The starting design is a 113-residue nanobody aimed at a bacterial ester cyclase, and in the model it has no well-defined place on that target. Nothing here comes from a binding measurement: every structure and every outcome is a prediction.

The target sequence: MTPEEENLGNRSHKEWLEGHNPDIVDEIYAEDCVIYGNHMPRAIRFGREGFKAYGAGLYTAFPDMKIHHDMVVTEEDGQYQMVFWTFTGTHLGPMGQIPPTGRKVSMSGIDVFRVADGEIKELYLAQDALGLMQQLGVIPG

The starting nanobody: QVQLVESGGGLVQPGRSLRLSCAASGYDIVLLDIAWYRQAPGKQRELVASINMFGPNLYADSVKGRFTISRDNGKNTVYLQMNSLKPEDTAVYYCNVDGSDYWGQGTQVTVSS

Structure prediction before any mutation:
Amino acid sequence: MTPEEENLGNRSHKEWLEGHNPDIVDEIYAEDCVIYGNHMPRAIRFGREGFKAYGAGLYTAFPDMKIHHDMVVTEEDGQYQMVFWTFTGTHLGPMGQIPPTGRKVSMSGIDVFRVADGEIKELYLAQDALGLMQQLGVIPG
Amino acid sequence: QVQLVESGGGLVQPGRSLRLSCAASGYDIVLLDIAWYRQAPGKQRELVASINMFGPNLYADSVKGRFTISRDNGKNTVYLQMNSLKPEDTAVYYCNVDGSDYWGQGTQVTVSS
């Protein structure tokens, strides 16, 4: 993996999501990228446009969002990079059908990126959705 | 294991409305990505609408502006409001947790004059 390729996950988090700039997705994700996640509908799993809509949902709900990289593991002579992250933000916009609560949240998760030919080909995403919903008061805690 | 039960289908004339229900048990629906699918005779099952935790609701082009997906967390139920129904909407409608291979019996919607 080249230094530029090792930086793609960071660009996804910092430039796209924290920066509110969906054009980054077209730059760093393959046109045929596949996204897997326990909270990712099949309609989003194939291609960049669905994933841009997912990201816009996040920074609409949490316009001050930050993704802190707690641990990064890069496969030596391979295609995989794992990022263990902590998401923080304030719920200031609608999140799907949930109106803004004004609450500050912190949610842990993991992204596993498969990178080839200077692009993200696959993303595996796992996140603590229950913890998030409890902090927002949507589910009793 | 989560169980989903579809209801609310029926026979209606073109231009009328129906509301489908997807009642869940065994898990809180706010933690699930749930979608409505439909399957007409002789056709593949197709995505109609989806509701997920973070992003906007998603709709097939053929139903945009006519169908609305929503959820009521207190009743643990997802709804599909179907307005301005057309004969092309005739199908068995299923709700499903994304990534699941488990399918219920569905609910029949028939739109005919």

Residues are numbered sequentially along each chain, not by an antibody scheme. Each step mutates the baseline, the best design up to that point, and all mutations are in the nanobody.

Would Phe54Asn disrupt predicted binding? Yes, the variant is expected to bind more weakly. The mutation trades a large aromatic ring in CDR2 for a small polar amide. Losing hydrophobic surface is a plausible cost, but neither version docks reliably enough to show it.

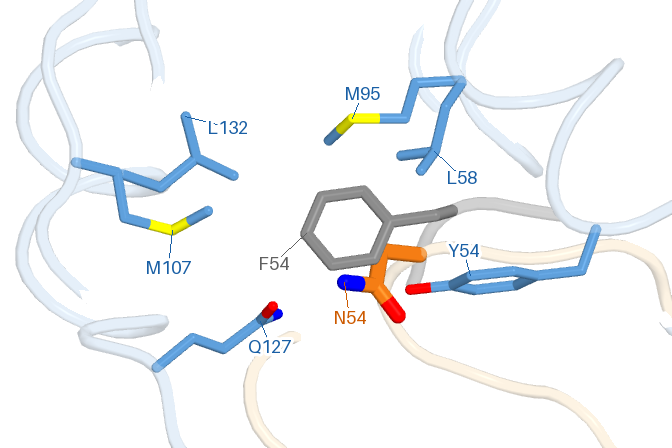
Phe54Asn with target Tyr54, Leu58 and Met95, showing the old side chain in gray, the new one in orange and target residues in blue. In every panel, a dashed line is a polar contact in that particular model; only those that persist from model to model count as bonds in the text.

Is Leu31Phe/Gly55Arg/Gly99Gln a stronger or weaker binder than the baseline? Weaker, by prediction. Each of the three CDRs gains bulk, and two flexible glycines disappear. The placement stays uncertain, so no single mutation can be blamed.

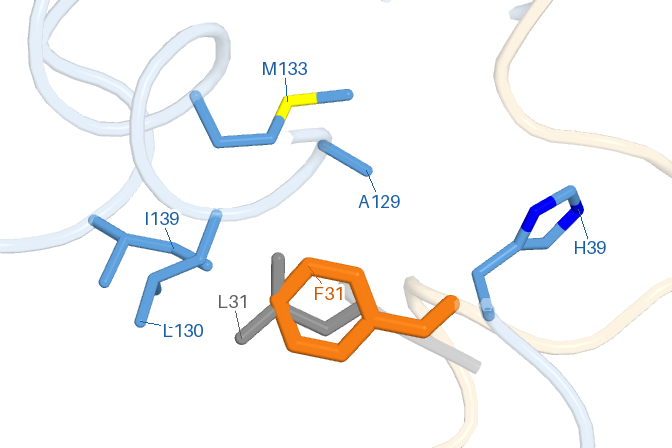
Leu31Phe with target Ala129, Leu130, Met133 and Ile139.

Does Pro56Arg/Ser100Asp improve, impair or maintain binding? It likely maintains it. The new Arg56 in CDR2 rests against the target's Ala53, while Asp100 in CDR3 finds no lasting partner. That contact brings no predicted gain, and the starting design remains the baseline.

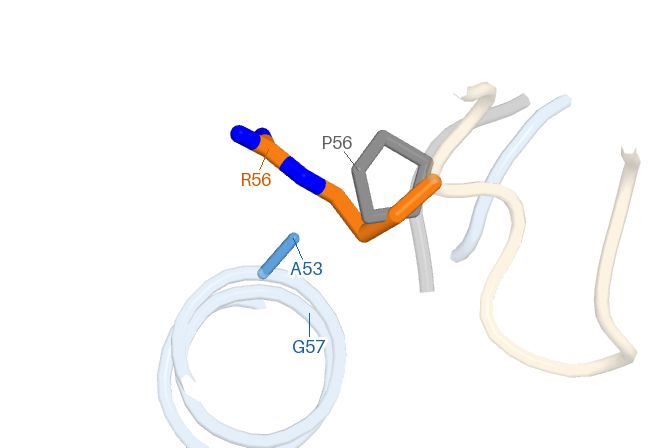
Pro56Arg with target Ala53 and Gly57.

Could Asp33Asn/Asp98Tyr weaken the interaction? Yes, it is predicted to. Two negative charges go, one from CDR1 and one from CDR3, where an aromatic ring takes its place. With no dependable pose on either side, contacts cannot explain the drop.

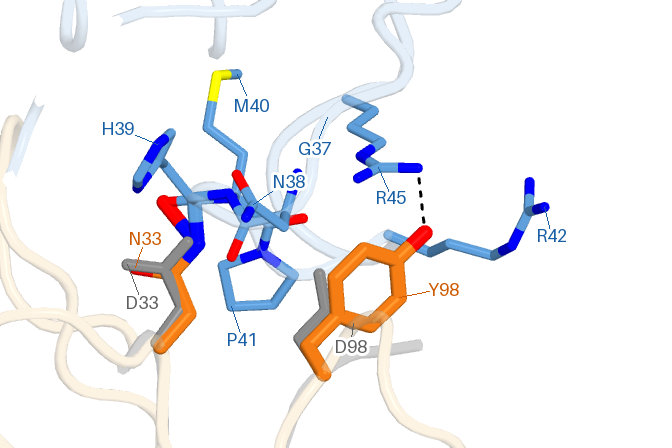
Asp33Asn and Asp98Tyr with target His39, Pro41, Arg42 and Arg45.

Which should bind more strongly, Gly55Lys or the baseline? The baseline, according to the model. This lone mutation puts a long, positively charged side chain into CDR2 where there was none. The loop may need glycine's flexibility or small size, though the docking is too uncertain to tell.

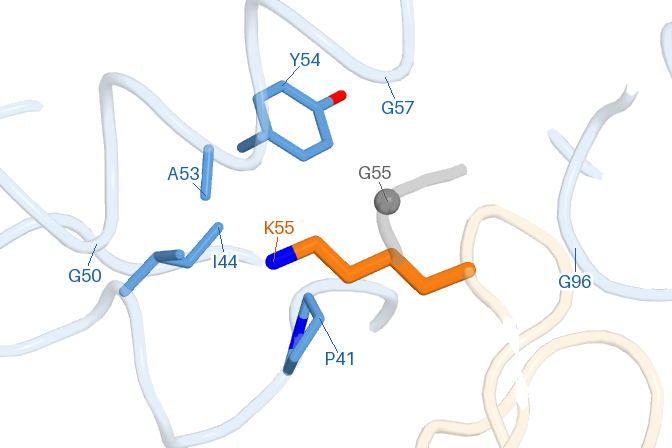
Gly55Lys with target Ala53, Tyr54 and Gly57.

Would Asp33Ser/Met53Ile disrupt binding? No, predicted binding looks undisturbed. CDR1 swaps an acid for a small hydroxyl group, and CDR2 swaps a flexible hydrophobic side chain for a branched one. The nanobody still fails to settle on the target, and the pair is not kept.

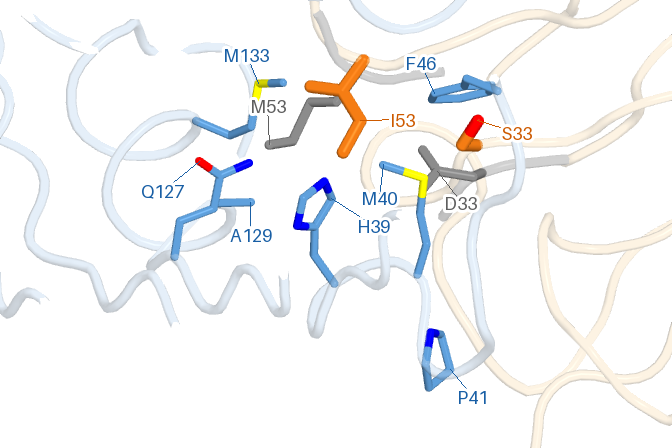
Asp33Ser and Met53Ile with target His39, Phe46 and Ala129.

Does Leu31Phe/Gly55Asn/Gly99Ile make a stronger or weaker binder? A weaker one, as computed. These are the three positions from the second step, now with a neutral amide at 55 and a branched hydrocarbon at 99. Different chemistry gives the same verdict, again without a pose to interpret.

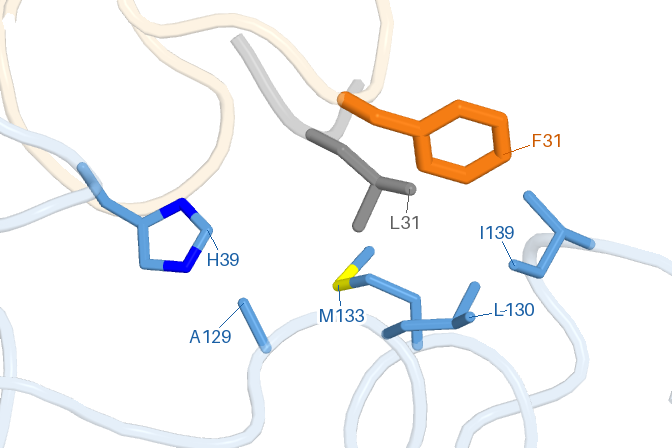
Leu31Phe with target His39, Leu130 and Met133.

What should Leu31Phe/Asp33Thr do to binding? It likely impairs it. Both mutations fall in CDR1, and no clear binding mode emerges. Every variant with Phe31 so far has scored below the baseline, which casts suspicion on the larger ring, but it has always come with other changes.

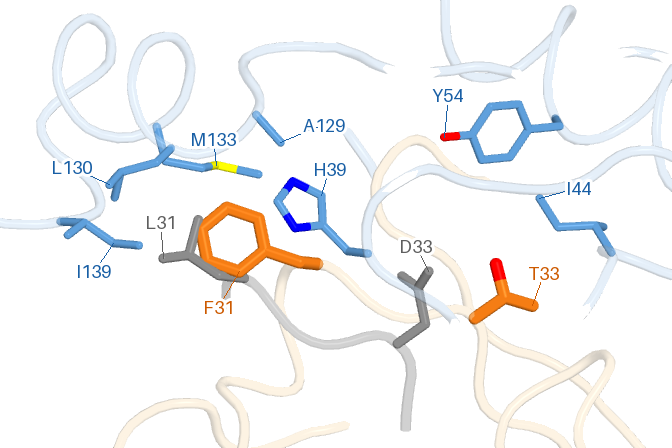
Leu31Phe and Asp33Thr with target His39, Ile44, Leu130 and Met133.

Could Phe54Leu/Asp98Gln weaken the interaction? Yes, it probably does. Leucine keeps position 54 hydrophobic but smaller, and glutamine removes the charge at 98. Either could be responsible, and the pose remains unresolved. None of the mutations so far is carried forward.

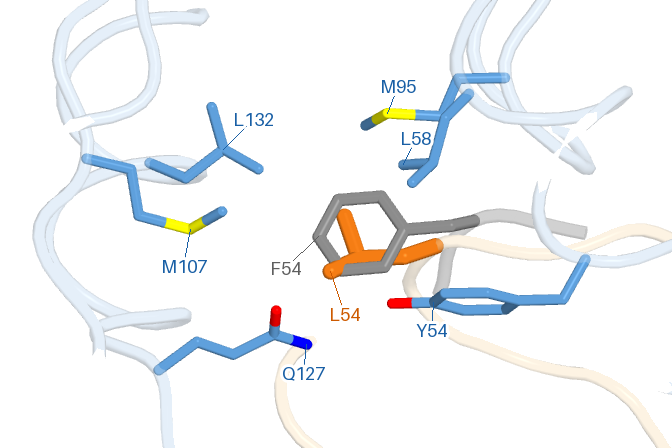
Phe54Leu with target Tyr54, Leu58, Met95 and Leu132.

Between Asp33Asn/Pro56Gly/Asn57Val and the baseline, which binds more strongly? The variant appears far stronger in the model, and it becomes the baseline. The nanobody now has a definable position, yet the new residues only graze the target. Asn33 in CDR1 brushes the target's His39, Gly56 in CDR2 brushes its Ala53 and Gly57, and Val57 also just reaches Ala53.

Such light contacts hardly account for so large a gain. One reading is that replacing rigid proline with glycine lets CDR2 take a shape that brings its other side chains to bear. The three mutations arrive together, however, and Asp33Asn has already appeared in a losing pair, so none can claim the credit.

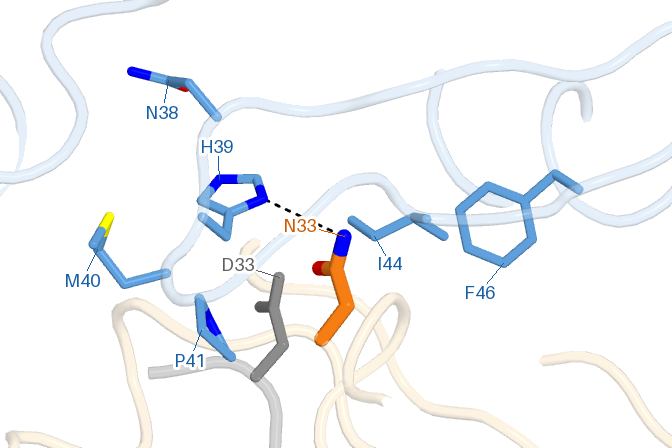
Asp33Asn with target His39, Met40 and Pro41.

Would Asn52Met disrupt binding? No, it is predicted to enhance it, and it is kept. In CDR2, Asn52 hydrogen-bonds to the backbone of the target's Ala53 and lies against its Tyr54. Methionine gives up that bond and instead nestles against Gly50, Ala53 and Tyr54, along one face of a target helix. The nanobody's Phe54 also picks up the target's Met133.

Because this mutation comes alone, the gain is its own. Glycine and alanine leave a shallow, nonpolar stretch on the helix, and covering it seems to be worth more than the hydrogen bond.

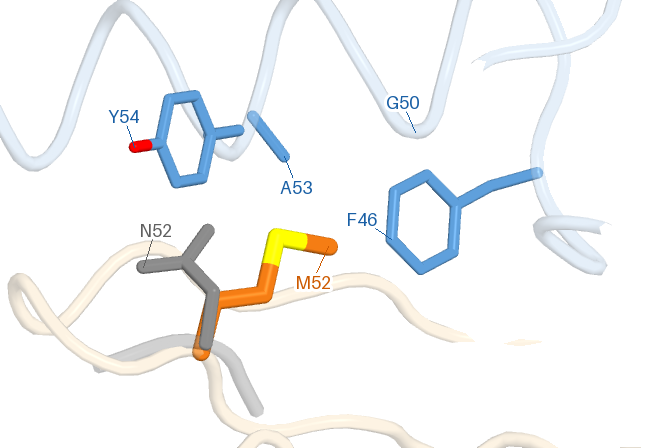
Asn52Met with target Gly50, Ala53 and Tyr54.

Is Met52Phe/Asp98Glu stronger or weaker than the baseline? It is predicted to be stronger, and both mutations join the baseline. Phe52 keeps methionine's three partners and adds the target's Phe46, so its ring now sits with two aromatic neighbors. In CDR3, Asp98 leans on the target's Arg45 and forms a salt bridge with it, whereas the longer Glu98 leaves that arginine to lie against Ile44 and Phe46.

Nearby, the nanobody's Gly99 gains a backbone-to-backbone hydrogen bond with the target's Arg42, and the nanobody's Leu58 shifts from Phe46 to Gly50. Broader nonpolar contact plausibly outweighs the lost salt bridge, although this step cannot separate the two mutations.

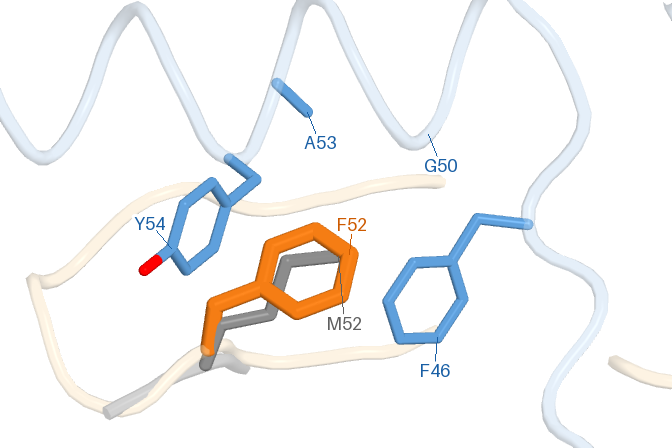
Met52Phe with target Phe46, Gly50, Ala53 and Tyr54.

Does Asp28Glu/Gly99Asn/Asp101Tyr improve, impair or maintain binding? It likely impairs it, so the baseline stands. In CDR1, Glu28 touches the target's Ile139 just as aspartate does. CDR3 changes more: Asn99 drops the backbone bond to the target's Arg42 in favor of contact with Arg45 and a hydrogen bond to its backbone. Tyr101 forfeits the salt bridge to Arg42 and finds nothing steady in return.

The nanobody's Leu58 also leaves the target's Gly50, and new contacts from Met53, Phe54 and Val97 to the target's His39, Gly57 and Pro41, respectively, do not rescue the variant. Losing both links to Arg42 may contribute, but too much changes at once to be sure.

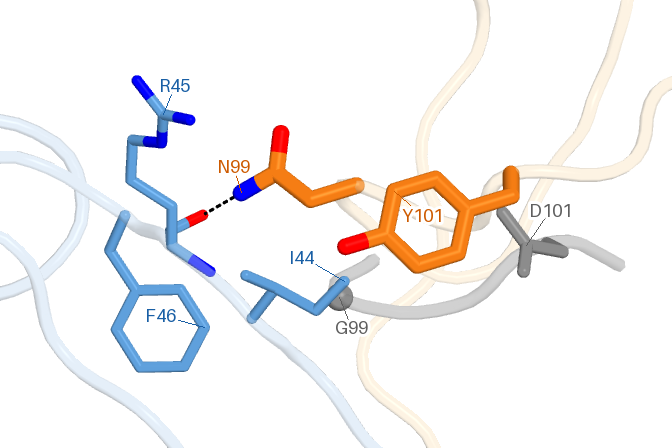
Gly99Asn and Asp101Tyr with target Ile44, Arg45 and Phe46, the old binder laid onto the new pose.

Could Asp28Pro/Glu98Asp weaken the interaction? Unlikely: predicted binding stays similar, and the baseline is unchanged. Pro28 still meets the target's Ile139, so that contact needs no charge. The shorter Asp98 only skims Ala43, Ile44 and Phe46. The nanobody's Phe54 gains the target's Gly57, while its Leu58 loses Gly50.

Both links to Arg42 vanish here too, with no net penalty, so their loss alone is a doubtful explanation for the previous step. The result also hints that Phe52 mattered more than Glu98 in their joint gain, unless Pro28 is compensating.

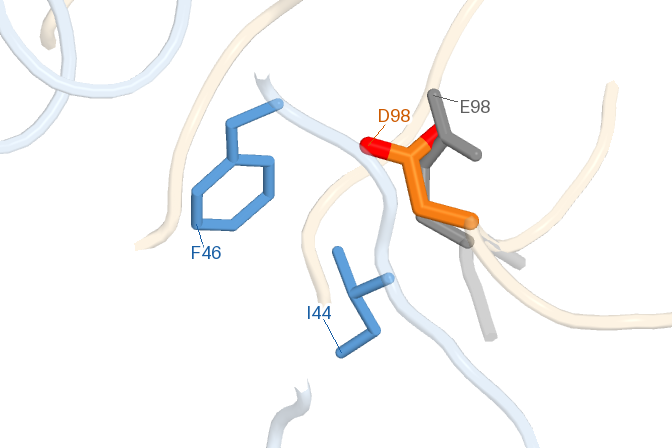
Glu98Asp with target Ile44 and Phe46.

Which is the stronger binder, Asp28Pro/Leu58Phe/Glu98Asp or the baseline? The prediction favors the baseline. Pro28 again holds the target's Ile139, and Asp98 makes only glancing contacts with Met40, Ala43, Ile44 and Phe46. Phe58 in CDR2 meets the same target residues as leucine, Glu49 and Gly50, while the nanobody's Met53 loses the target's Ala129.

This variant differs from the previous one only by Leu58Phe, which points to the ring as the cost. It adds bulk without adding partners and may nudge CDR2 out of place.

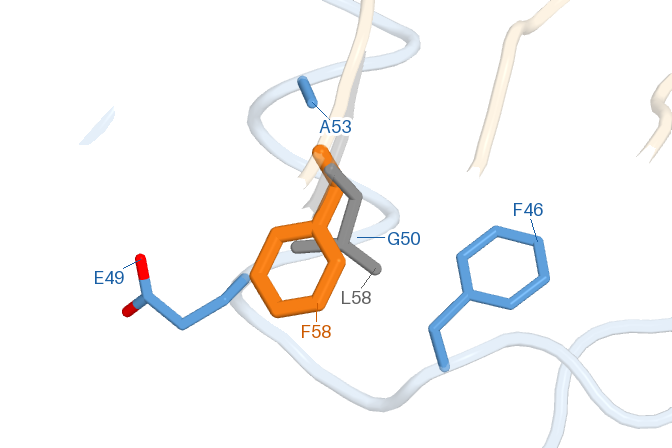
Leu58Phe with target Phe46, Glu49 and Gly50.

The best design overall comes from the Met52Phe/Asp98Glu step. It differs from the start by Asp33Asn/Asn52Phe/Pro56Gly/Asn57Val/Asp98Glu, is predicted to bind far better, and has a confidently modelled interface.

Its sequence: QVQLVESGGGLVQPGRSLRLSCAASGYDIVLLNIAWYRQAPGKQRELVASIFMFGGVLYADSVKGRFTISRDNGKNTVYLQMNSLKPEDTAVYYCNVEGSDYWGQGTQVTVSS

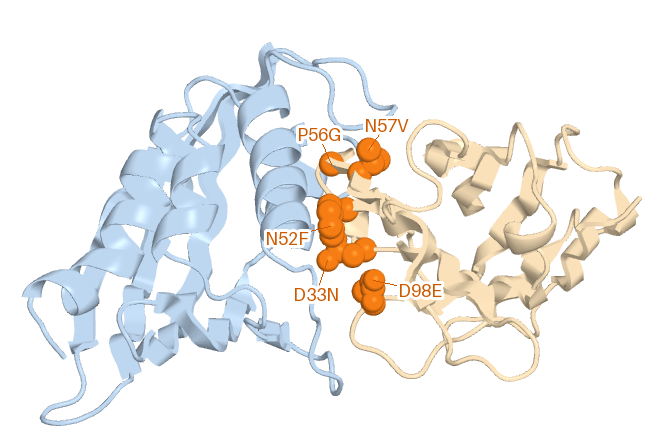
The final complex, with the target in pale blue, the nanobody in pale orange and side chains that differ from the start as orange spheres.

For this target, the predictions favor a largely hydrophobic interface centered on CDR2. Position 52 does best with a large nonpolar side chain, with phenylalanine covering the target's Phe46, Gly50, Ala53 and Tyr54. The nanobody's Phe54 spans the target's Tyr54, Leu58, Met95, Leu132 and Met133, flanked by Met53 on the target's Ala129 and a leucine at 58 on its Glu49 and Gly50. Gly56 and Val57, with Asn33, are best kept as a set.

In CDR1, aliphatic Val30 and Leu31 together cover the target's Ala129, Leu130, Met133, Val138 and Ile139, while position 28 appears more forgiving. CDR3 adds Glu98 against the target's Ile44 and Phe46, plus a backbone bond from Gly99 and a salt bridge from Asp101 to its Arg42, although these look less essential.

The predictions argue against returning to asparagine at 52 or enlarging 58 to phenylalanine. They also discourage asparagine at 54 and lysine at 55, though both are tested only before a pose emerges. Phenylalanine at 31 and replacements for Gly99 are doubtful choices as well, but they appear only in combinations, so the case against them is weaker.